# Side-chain swaps in a minibinder against a Peptoniphilus DUF5655 protein

The target was the DUF5655 domain-containing protein from Peptoniphilus.

Target sequence: MNKKIEDKKDDENNKIEYPQKNCEEKIEKTKNNLNQNKAKDSQEKSPLFYQAVDSFKRFSTEFSGINYIYKVLEDVNLKELREISSYILKEDNFIQIYGLKNGKRSKIIVLRSINLNFNLKKIFEKLQDHFDFTGTGNMYTLDLECREEDLTRIMESFLIEIRRYAK

Starting binder sequence: MSEEKISDEEFEKYWEEILEKSLKIIKEKGLKEGVKEFAAESFLLPGLRGGFSEEEQEEIDEIFEEYERRKQ

The predicted pose of the binder on its target:
Amino acid sequence: MNKKIEDKKDDENNKIEYPQKNCEEKIEKTKNNLNQNKAKDSQEKSPLFYQAVDSFKRFSTEFSGINYIYKVLEDVNLKELREISSYILKEDNFIQIYGLKNGKRSKIIVLRSINLNFNLKKIFEKLQDHFDFTGTGNMYTLDLECREEDLTRIMESFLIEIRRYAK
Amino acid sequence: MSEEKISDEEFEKYWEEILEKSLKIIKEKGLKEGVKEFAAESFLLPGLRGGFSEEEQEEIDEIFEEYERRKQ
């Protein structure tokens, strides 16, 4: 896909079409030295990691061409869950909803593949009017906290709302 | 359930690595693939630090909004 350059000013072509100046500055810093550390980024995952990814994907249910992974988990390493879910995020047509039980404070993690066309932040805002949870995120991923007693109801409400938009 | 945190200096270095990796993928494989990488990495990063600053969150949102606009 060709990158389109639309908002050029009348200046010469040295205008960069990046979204913001901060991104350009960070890219320039990265070019200075961190390229030599990229060998760390190419480390292969263990066979157990890929086995876990495959297991999560097999748990999915397909609806209208979209694969839904919906899991309530206990005693899960959150870092490992994020690694598995972020790996699956790079595939098309996945929606992932995870609830993590942890006594009185539970987490909900929601991800959508970027090829889909709805905004998780809008669903977050709508549901926050009806449920007691907090969190952060963007249009593709949410990271929420809630009371364990509310966990399943909030997760199911996200699933219902997402099904309305992700046709 | 807490994740191991890293220093602000380590976080900033990792953030810069993510940006460079994403731009390299855009160049080699296209915009969609680079945004996939950026979305995945930006999701991992809150676990290492306990969240993004407001400014970092705005940067992330703007990148995703720009992609959605170009996606057409």

All structures and binding outcomes described here were computed, and none was measured experimentally.

## p.Trp15Phe/p.Pro46Gln

These two swaps were predicted to be helpful, and both were carried forward. In binder helix 1, Trp15 had only grazed target Lys26, and Phe15 made no lasting contact. In helix 2, Gln46 settled against target Thr136, whereas proline had lacked a partner. Removing proline may also have steadied the helix, although neither swap was tested alone.

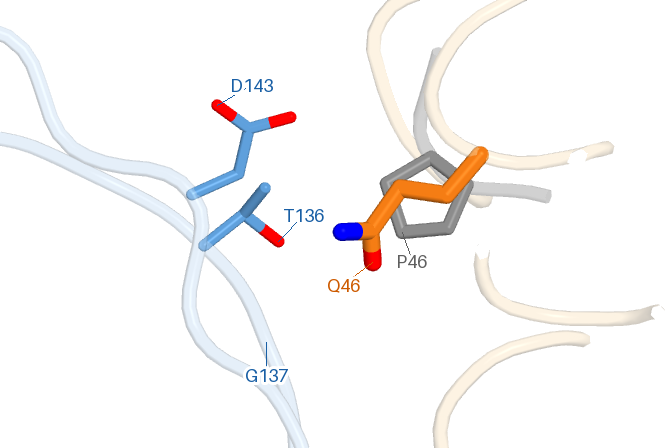
The p.Pro46Gln swap, with the old side chain in gray, the new one in orange, and target Thr136, Gly137 and Asp143 in blue. Throughout, dashed lines are the polar contacts of just the one model drawn; the text goes by what most predictions agree on, which may be fewer bonds.

## p.Phe15Ile/p.Tyr67Met

The modelled interaction got weaker than in the best design so far, so this pair was dropped. Binder position 15 stayed out of contact. In helix 3, Tyr67 had rested on target Ile114, but Met67 did not, suggesting that a flexible chain replaced the broad ring poorly. The binder shifted, and its Glu68 lost a salt bridge to target Arg112.

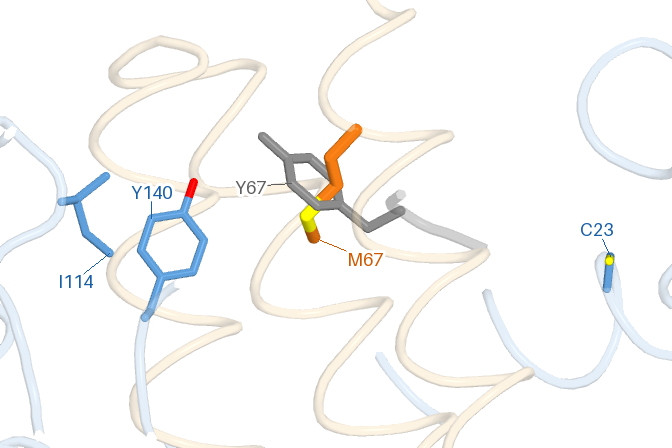
The p.Tyr67Met swap beside target Cys23, Ile114 and Tyr140.

## p.Glu16Phe/p.Val35Ile/p.Leu44Tyr

This variant was expected to make little difference and was not kept. Binder Phe16 reached target Lys31, Leu34, Gln36 and Asn37, where glutamate had held nothing. Binder Ile35 retained target Ile114 and added Cys23, while binder Tyr44 traded target Ser86 for Lys79. Touching more of the target did not by itself improve the prediction.

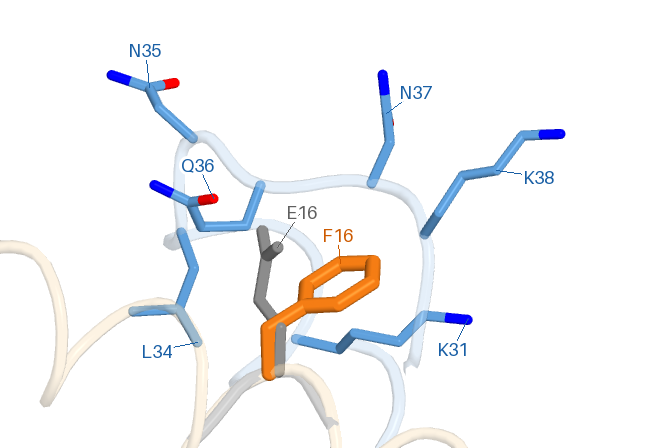
The p.Glu16Phe swap with target Lys31 and the stretch from Leu34 to Lys38.

## p.Leu19Lys/p.Gly51Ala/p.Lys71Arg

The modelled interface improved, and all three swaps joined the best design so far. In binder helix 3, Lys71 had hydrogen-bonded to target Asn117 and the backbone of Ile114 and Leu116. Arg71 instead bonded to the backbone of target Asn115 and Leu116 and lay against Asn115. Arginine's several hydrogen-bond donors may suit this loop, despite the positive target Arg112 nearby. Binder positions 19, in helix 1, and 51, in a loop, had no stable contacts before or after, but could have contributed through the fold.

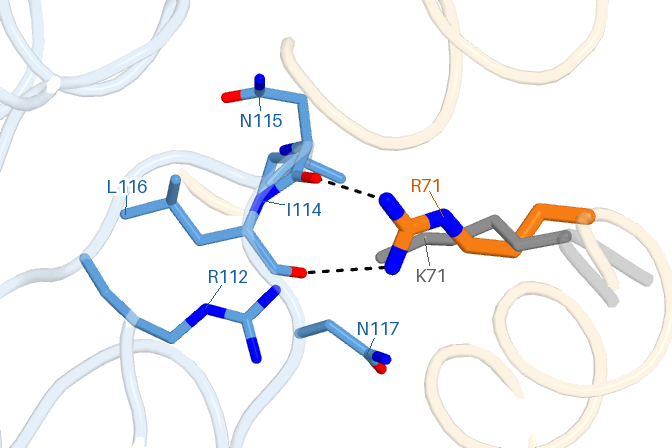
The p.Lys71Arg swap near target Arg112 and Ile114 to Asn117, with the old binder overlaid on the new pose.

## p.Met1Arg/p.Glu37Lys

Predicted to be harmless but no better, these swaps were left behind. At the binder's tip, Met1 had brushed target Val76 and Asn102, and Arg1 found no partner. In helix 2, reversing the charge of Glu37 removed its salt bridge to target Lys90, which therefore seemed dispensable here.

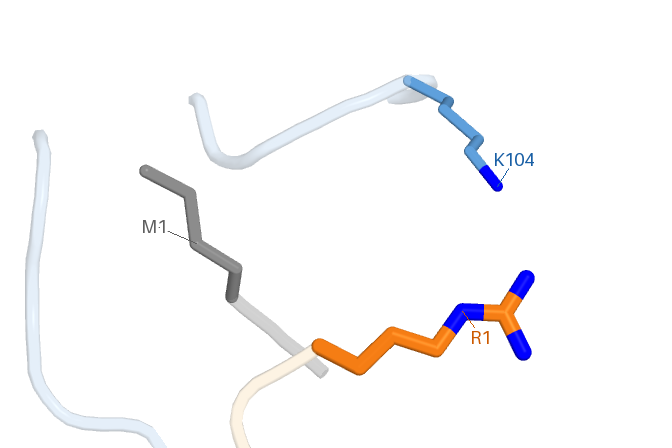
An overlay showing p.Met1Arg with target Lys104.

## p.Glu17Lys/p.Ser22Val/p.Ser42Leu

The modelled interaction stayed about as strong, and the variant was not adopted. None of these positions in binder helices 1 and 2 engaged the target before or after. The binder shifted, its Val35 gaining contact with target Tyr140 as its Glu68 stopped packing there.

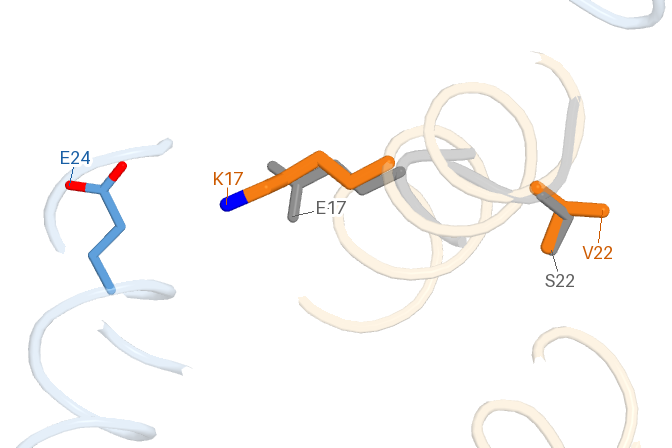
An overlay showing p.Glu17Lys/p.Ser22Val with target Glu24.

## p.Leu44Ile/p.Glu58Asp

These conservative swaps were expected neither to help nor to hurt, and were not retained. In binder helix 2, Ile44 covered target Arg82, Glu83 and Ser86 just as leucine had, consistent with their similar size and hydrophobicity. Position 58 in helix 3 had no steady partner with either acid.

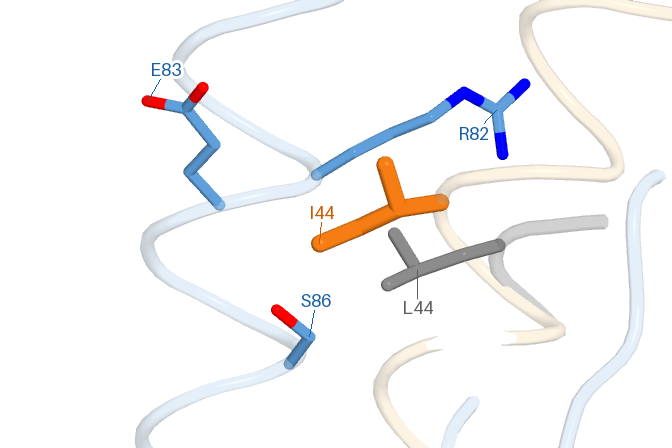
The p.Leu44Ile swap against target Arg82, Glu83 and Ser86.

## p.Ala39Val/p.Leu48Ala/p.Ile60Phe

This combination was predicted to be harmful and was discarded. Binder Val39 pressed on target Ile114 and Tyr140, which alanine had only skimmed. Binder Phe60 lost isoleucine's faint touch on target Asn138, and position 48 remained out of contact. Altered side-chain volumes may have caused the accompanying shift, which broke a hydrogen bond that binder Gln46 made to target Asp143 in the best design so far.

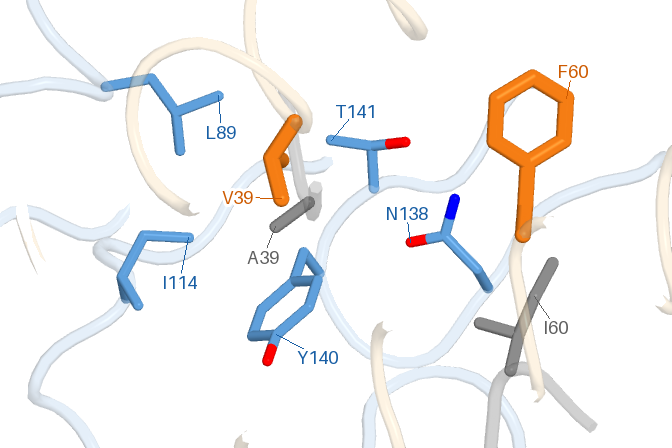
The p.Ala39Val/p.Ile60Phe swaps among target Leu89, Ile114, Asn138, Tyr140 and Thr141.

## p.Lys36Arg/p.Glu68Gln

The modelled interface deteriorated, so neither swap was kept. Binder Arg36 reproduced lysine's contacts with target Lys90, Asp92 and Ile114. Binder Gln68 still touched target Met139 but gave up glutamate's salt bridge to Arg112, along with its packing and hydrogen bond to Tyr140. Losing the negative charge opposite the target's arginine was the likelier cause.

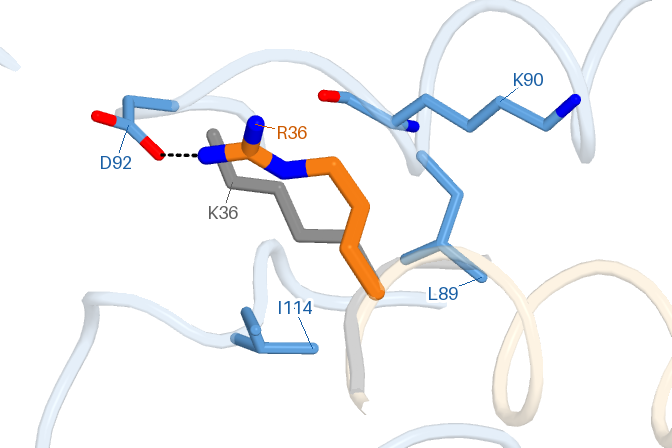
The p.Lys36Arg swap with target Leu89, Lys90, Asp92 and Ile114.

## p.Leu23Lys/p.Val35Phe/p.Arg49Tyr

This variant was expected to hurt badly and was set aside. In binder helix 1, Leu23 had nestled against target Glu24 and Ile27, and the charged Lys23 held neither. Binder Phe35 leaned on target Ile114 more fully than valine had, while position 49 stayed unengaged. The binder moved, and its Glu68 lost the bridge to target Arg112. Lost hydrophobic contact and added bulk were both plausible causes.

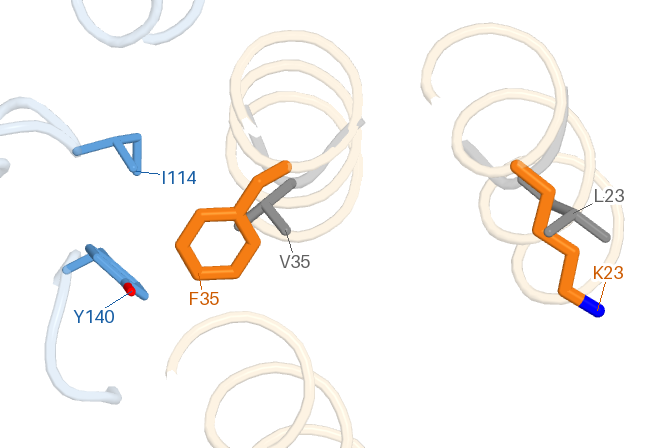
An overlay showing p.Leu23Lys/p.Val35Phe with target Ile114 and Tyr140.

## p.Lys32Tyr/p.Gln46Arg/p.Glu68Tyr

With these swaps the modelled interaction got weaker, and they were rejected. Binder Tyr32 replaced a salt bridge to target Asp92 with a hydrogen bond, while binder Arg46 gained a salt bridge to target Asp143 and hydrogen bonds to Thr141. However, binder Tyr68 abandoned target Arg112, Met139 and Tyr140, and helix 3 also lost contacts with target Lys121, Gly137 and Asn138. Those losses apparently outweighed the gains.

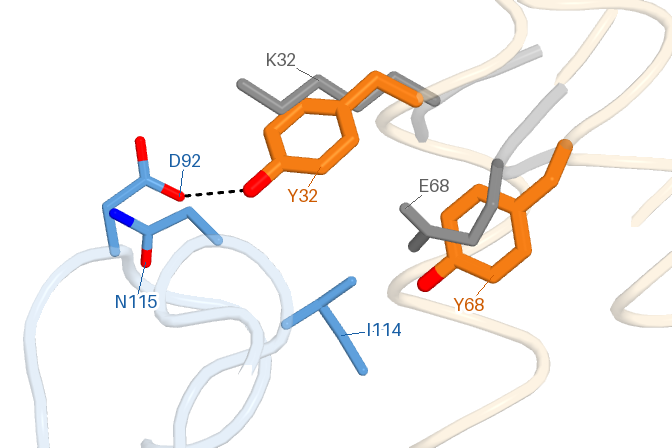
An overlay showing p.Lys32Tyr/p.Glu68Tyr with target Asp92, Ile114 and Asn115.

## p.Glu16Asp/p.Gln46Ser

Shortening these two side chains was predicted to be harmless, without displacing the best design so far. Binder Asp16 lost a marginal contact with target Lys26, and binder Ser46 only grazed target Arg82 and Asp143. Glutamine's hydrogen bond to that aspartate thus appeared optional.

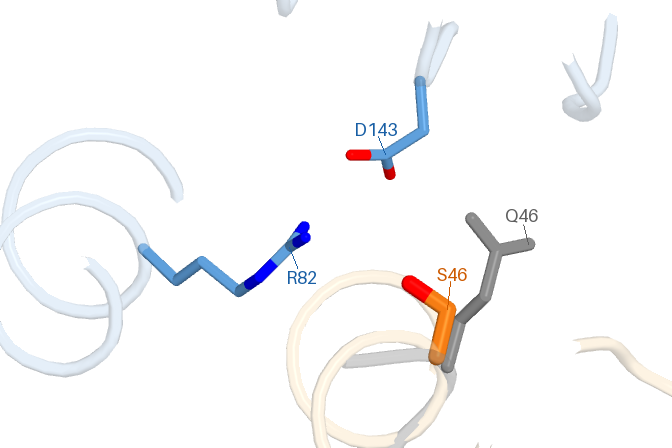
An overlay showing p.Gln46Ser with target Arg82 and Asp143.

## p.Glu17Lys/p.Lys32Glu/p.Glu62Lys

These charge reversals left predicted binding about the same and were not carried forward. Binder positions 17 and 62 had no regular partners either way. In helix 2, Glu32 put a negative charge beside target Asp92, where lysine had formed a salt bridge. The contacts did not explain why this was tolerated.

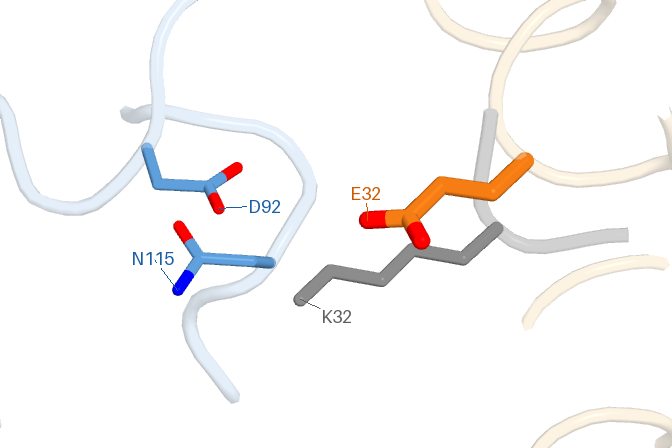
The p.Lys32Glu swap near target Asp92 and Asn115.

## p.Leu23Asp/p.Phe43His/p.Glu68Ile

The modelled interface deteriorated sharply, and the variant was dropped. Binder Asp23 and Ile68 lost every contact their predecessors had made. In helix 2, His43 hydrogen-bonded to target Ser85 but no longer reached Ile109, perhaps because a smaller, polar ring suited that partly hydrophobic site less well. The binder sat differently on the target, and no single swap could be blamed.

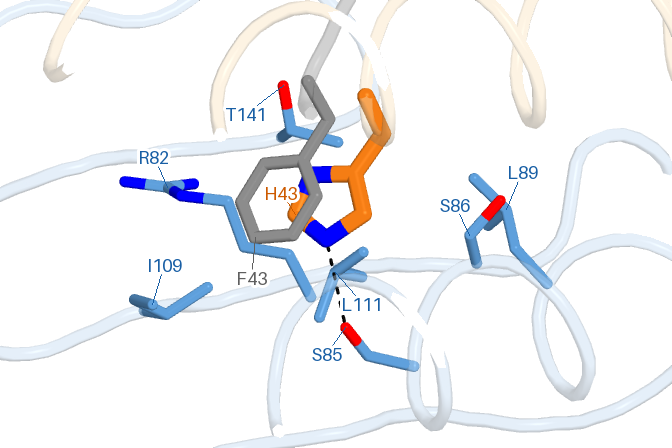
The p.Phe43His swap among target Arg82, Ser85, Ser86, Leu89, Ile109, Leu111 and Thr141.

## p.Ala39Pro/p.Arg69Ala

This pair was predicted to be very harmful and was discarded. Binder Ala39 had lightly touched target Leu89, Ile114 and Tyr140, whereas binder Arg69 had no stable partner. The variant could not be placed reliably, leaving its contacts unknown. Proline lacks the backbone hydrogen a helix needs, so it may have distorted helix 2.

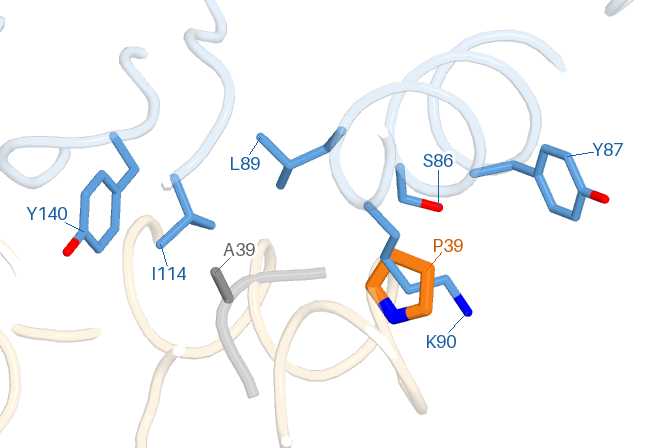
The p.Ala39Pro swap laid onto the earlier pose, near target Ser86, Leu89, Lys90, Ile114 and Tyr140.

## p.Lys36Arg/p.Phe43Tyr/p.Glu58Gln

Here the modelled interaction got much weaker, and nothing was kept. Binder Arg36 preserved lysine's contacts, and position 58 still had none. Binder Tyr43 retained phenylalanine's partners and added a hydrogen bond to target Ser85. Yet helix 2 lost contacts with target Glu83, Ser86 and Asp143 at other positions, suggesting that making room for the hydroxyl displaced its neighbors.

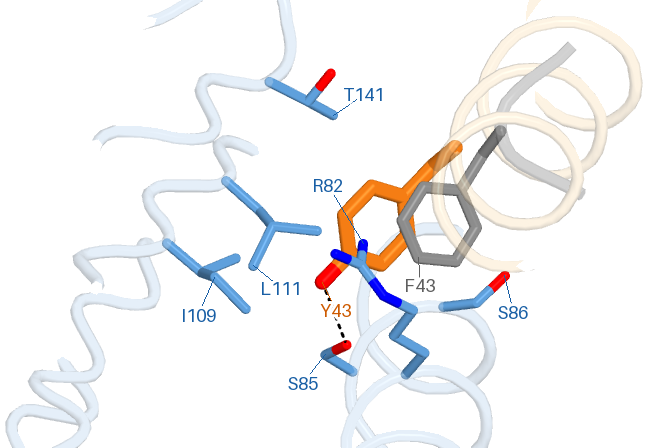
An overlay showing p.Phe43Tyr with target Arg82, Ser85, Ser86, Ile109, Leu111 and Thr141.

## p.Leu23Ala/p.Val35Phe/p.Gln46Lys

Expected to hurt considerably, this variant was also passed over. The short binder Ala23 lost leucine's hold on target Glu24 and Ile27, while binder Phe35 again met target Ile114. Binder Lys46 lay against target Asp143 without glutamine's hydrogen bond. As before, losing Leu23 coincided with gaining Phe35, so their effects could not be separated.

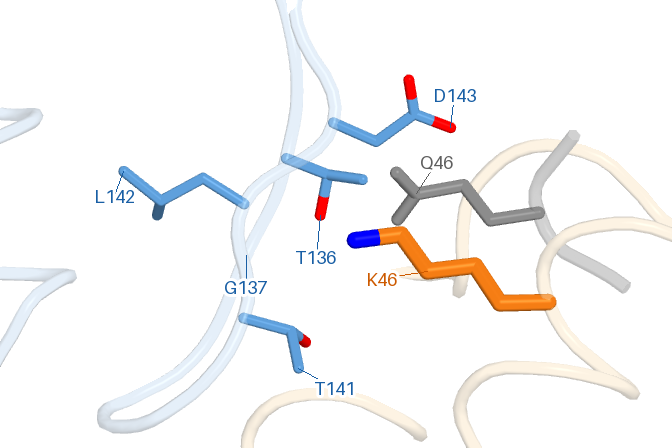
The p.Gln46Lys swap with target Thr136, Gly137 and Thr141 to Asp143.

## p.Leu23Phe/p.Ala40Leu

Enlarging these side chains was predicted to be strongly harmful, and both swaps were rejected. Binder Phe23, although hydrophobic, lost target Glu24 and Ile27, suggesting that shape mattered there. Binder Leu40 touched target Ser86 and Lys90 as alanine had, but its bulk may have pushed helix 2 aside, since binder Glu37, Phe43 and Gln46 all lost contacts.

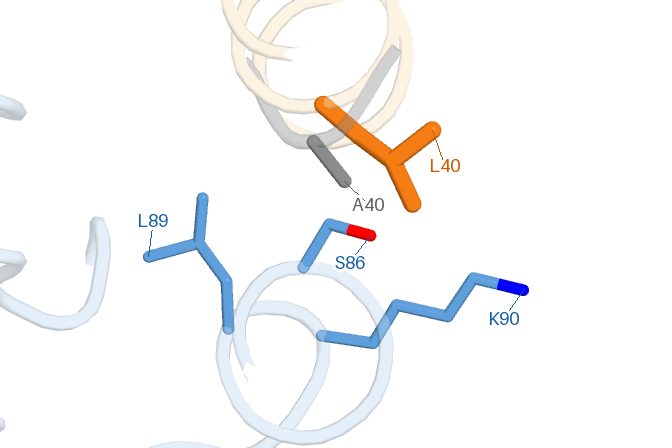
The p.Ala40Leu swap facing target Ser86, Leu89 and Lys90.

## p.Glu3Gln/p.Phe64Arg

The modelled interface deteriorated greatly, and the pair was not adopted. In the binder's opening loop, Glu3 had touched target Leu78 and formed a salt bridge with Arg82. In helix 3, Phe64 had covered target Asn138, Met139 and Tyr140. No trustworthy arrangement emerged for the variant; neutralizing the acid or replacing the ring with a charge could each have contributed.

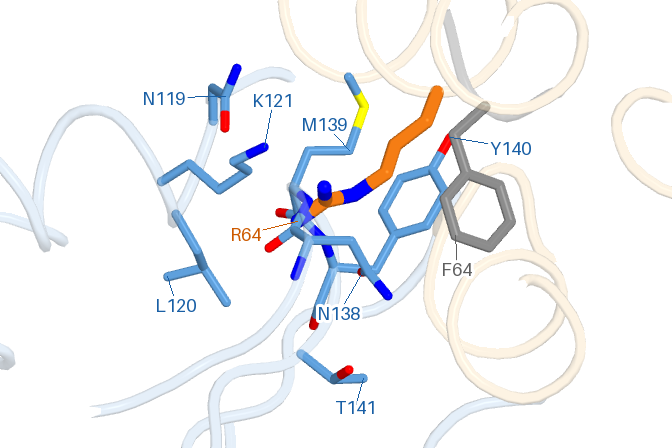
The p.Phe64Arg swap laid onto the earlier pose, near target Lys121 and Asn138 to Thr141.

## The resulting design

The overall best design carried p.Trp15Phe/p.Leu19Lys/p.Pro46Gln/p.Gly51Ala/p.Lys71Arg. Its modelled interface was far better than the starting one and was predicted with confidence.

Final binder sequence: MSEEKISDEEFEKYFEEIKEKSLKIIKEKGLKEGVKEFAAESFLLQGLRGAFSEEEQEEIDEIFEEYERRRQ

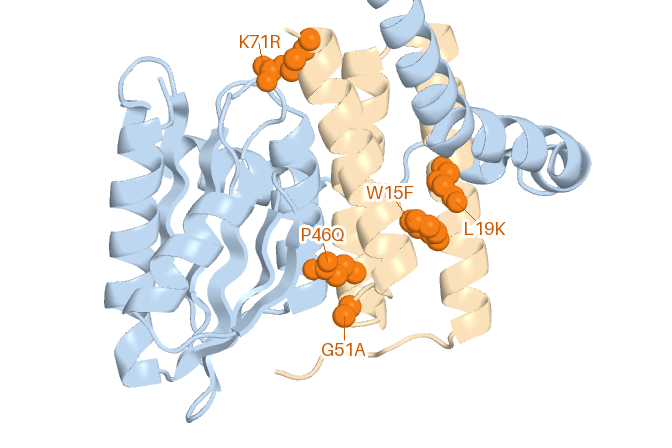
The whole final complex, with the target in pale blue, the binder in pale orange and side chains that differ from the start as orange spheres.

## What this target wants from a binder

The predictions favored an interface carried mainly by binder helices 2 and 3, although grouped swaps made each positional preference an inference. On helix 2, they favored Phe43 against target Ile109 and Leu111, small residues at 39 and 40, and leucine or isoleucine at 44. Binder Lys36 supplied a positive charge opposite target Asp92.

On helix 3, they favored aromatic rings at 64 and 67, against target Asn138 to Tyr140 and Ile114 respectively. They also favored glutamate at 68 for target Arg112 and Tyr140, and arginine at 71 for the backbone of the target's loop. On helix 1, leucine at 23 suited target Glu24 and Ile27.

The salt bridges from binder positions 32 and 37 and the hydrogen bond from 46 appeared negotiable. The predictions disfavored variants with proline in helix 2, phenylalanine at 35, extra bulk at 39 or 40, a polar ring at 43, or any tested replacement of binder Leu23, Phe64, Tyr67 or Glu68. New contacts seldom made up for disturbing those positions.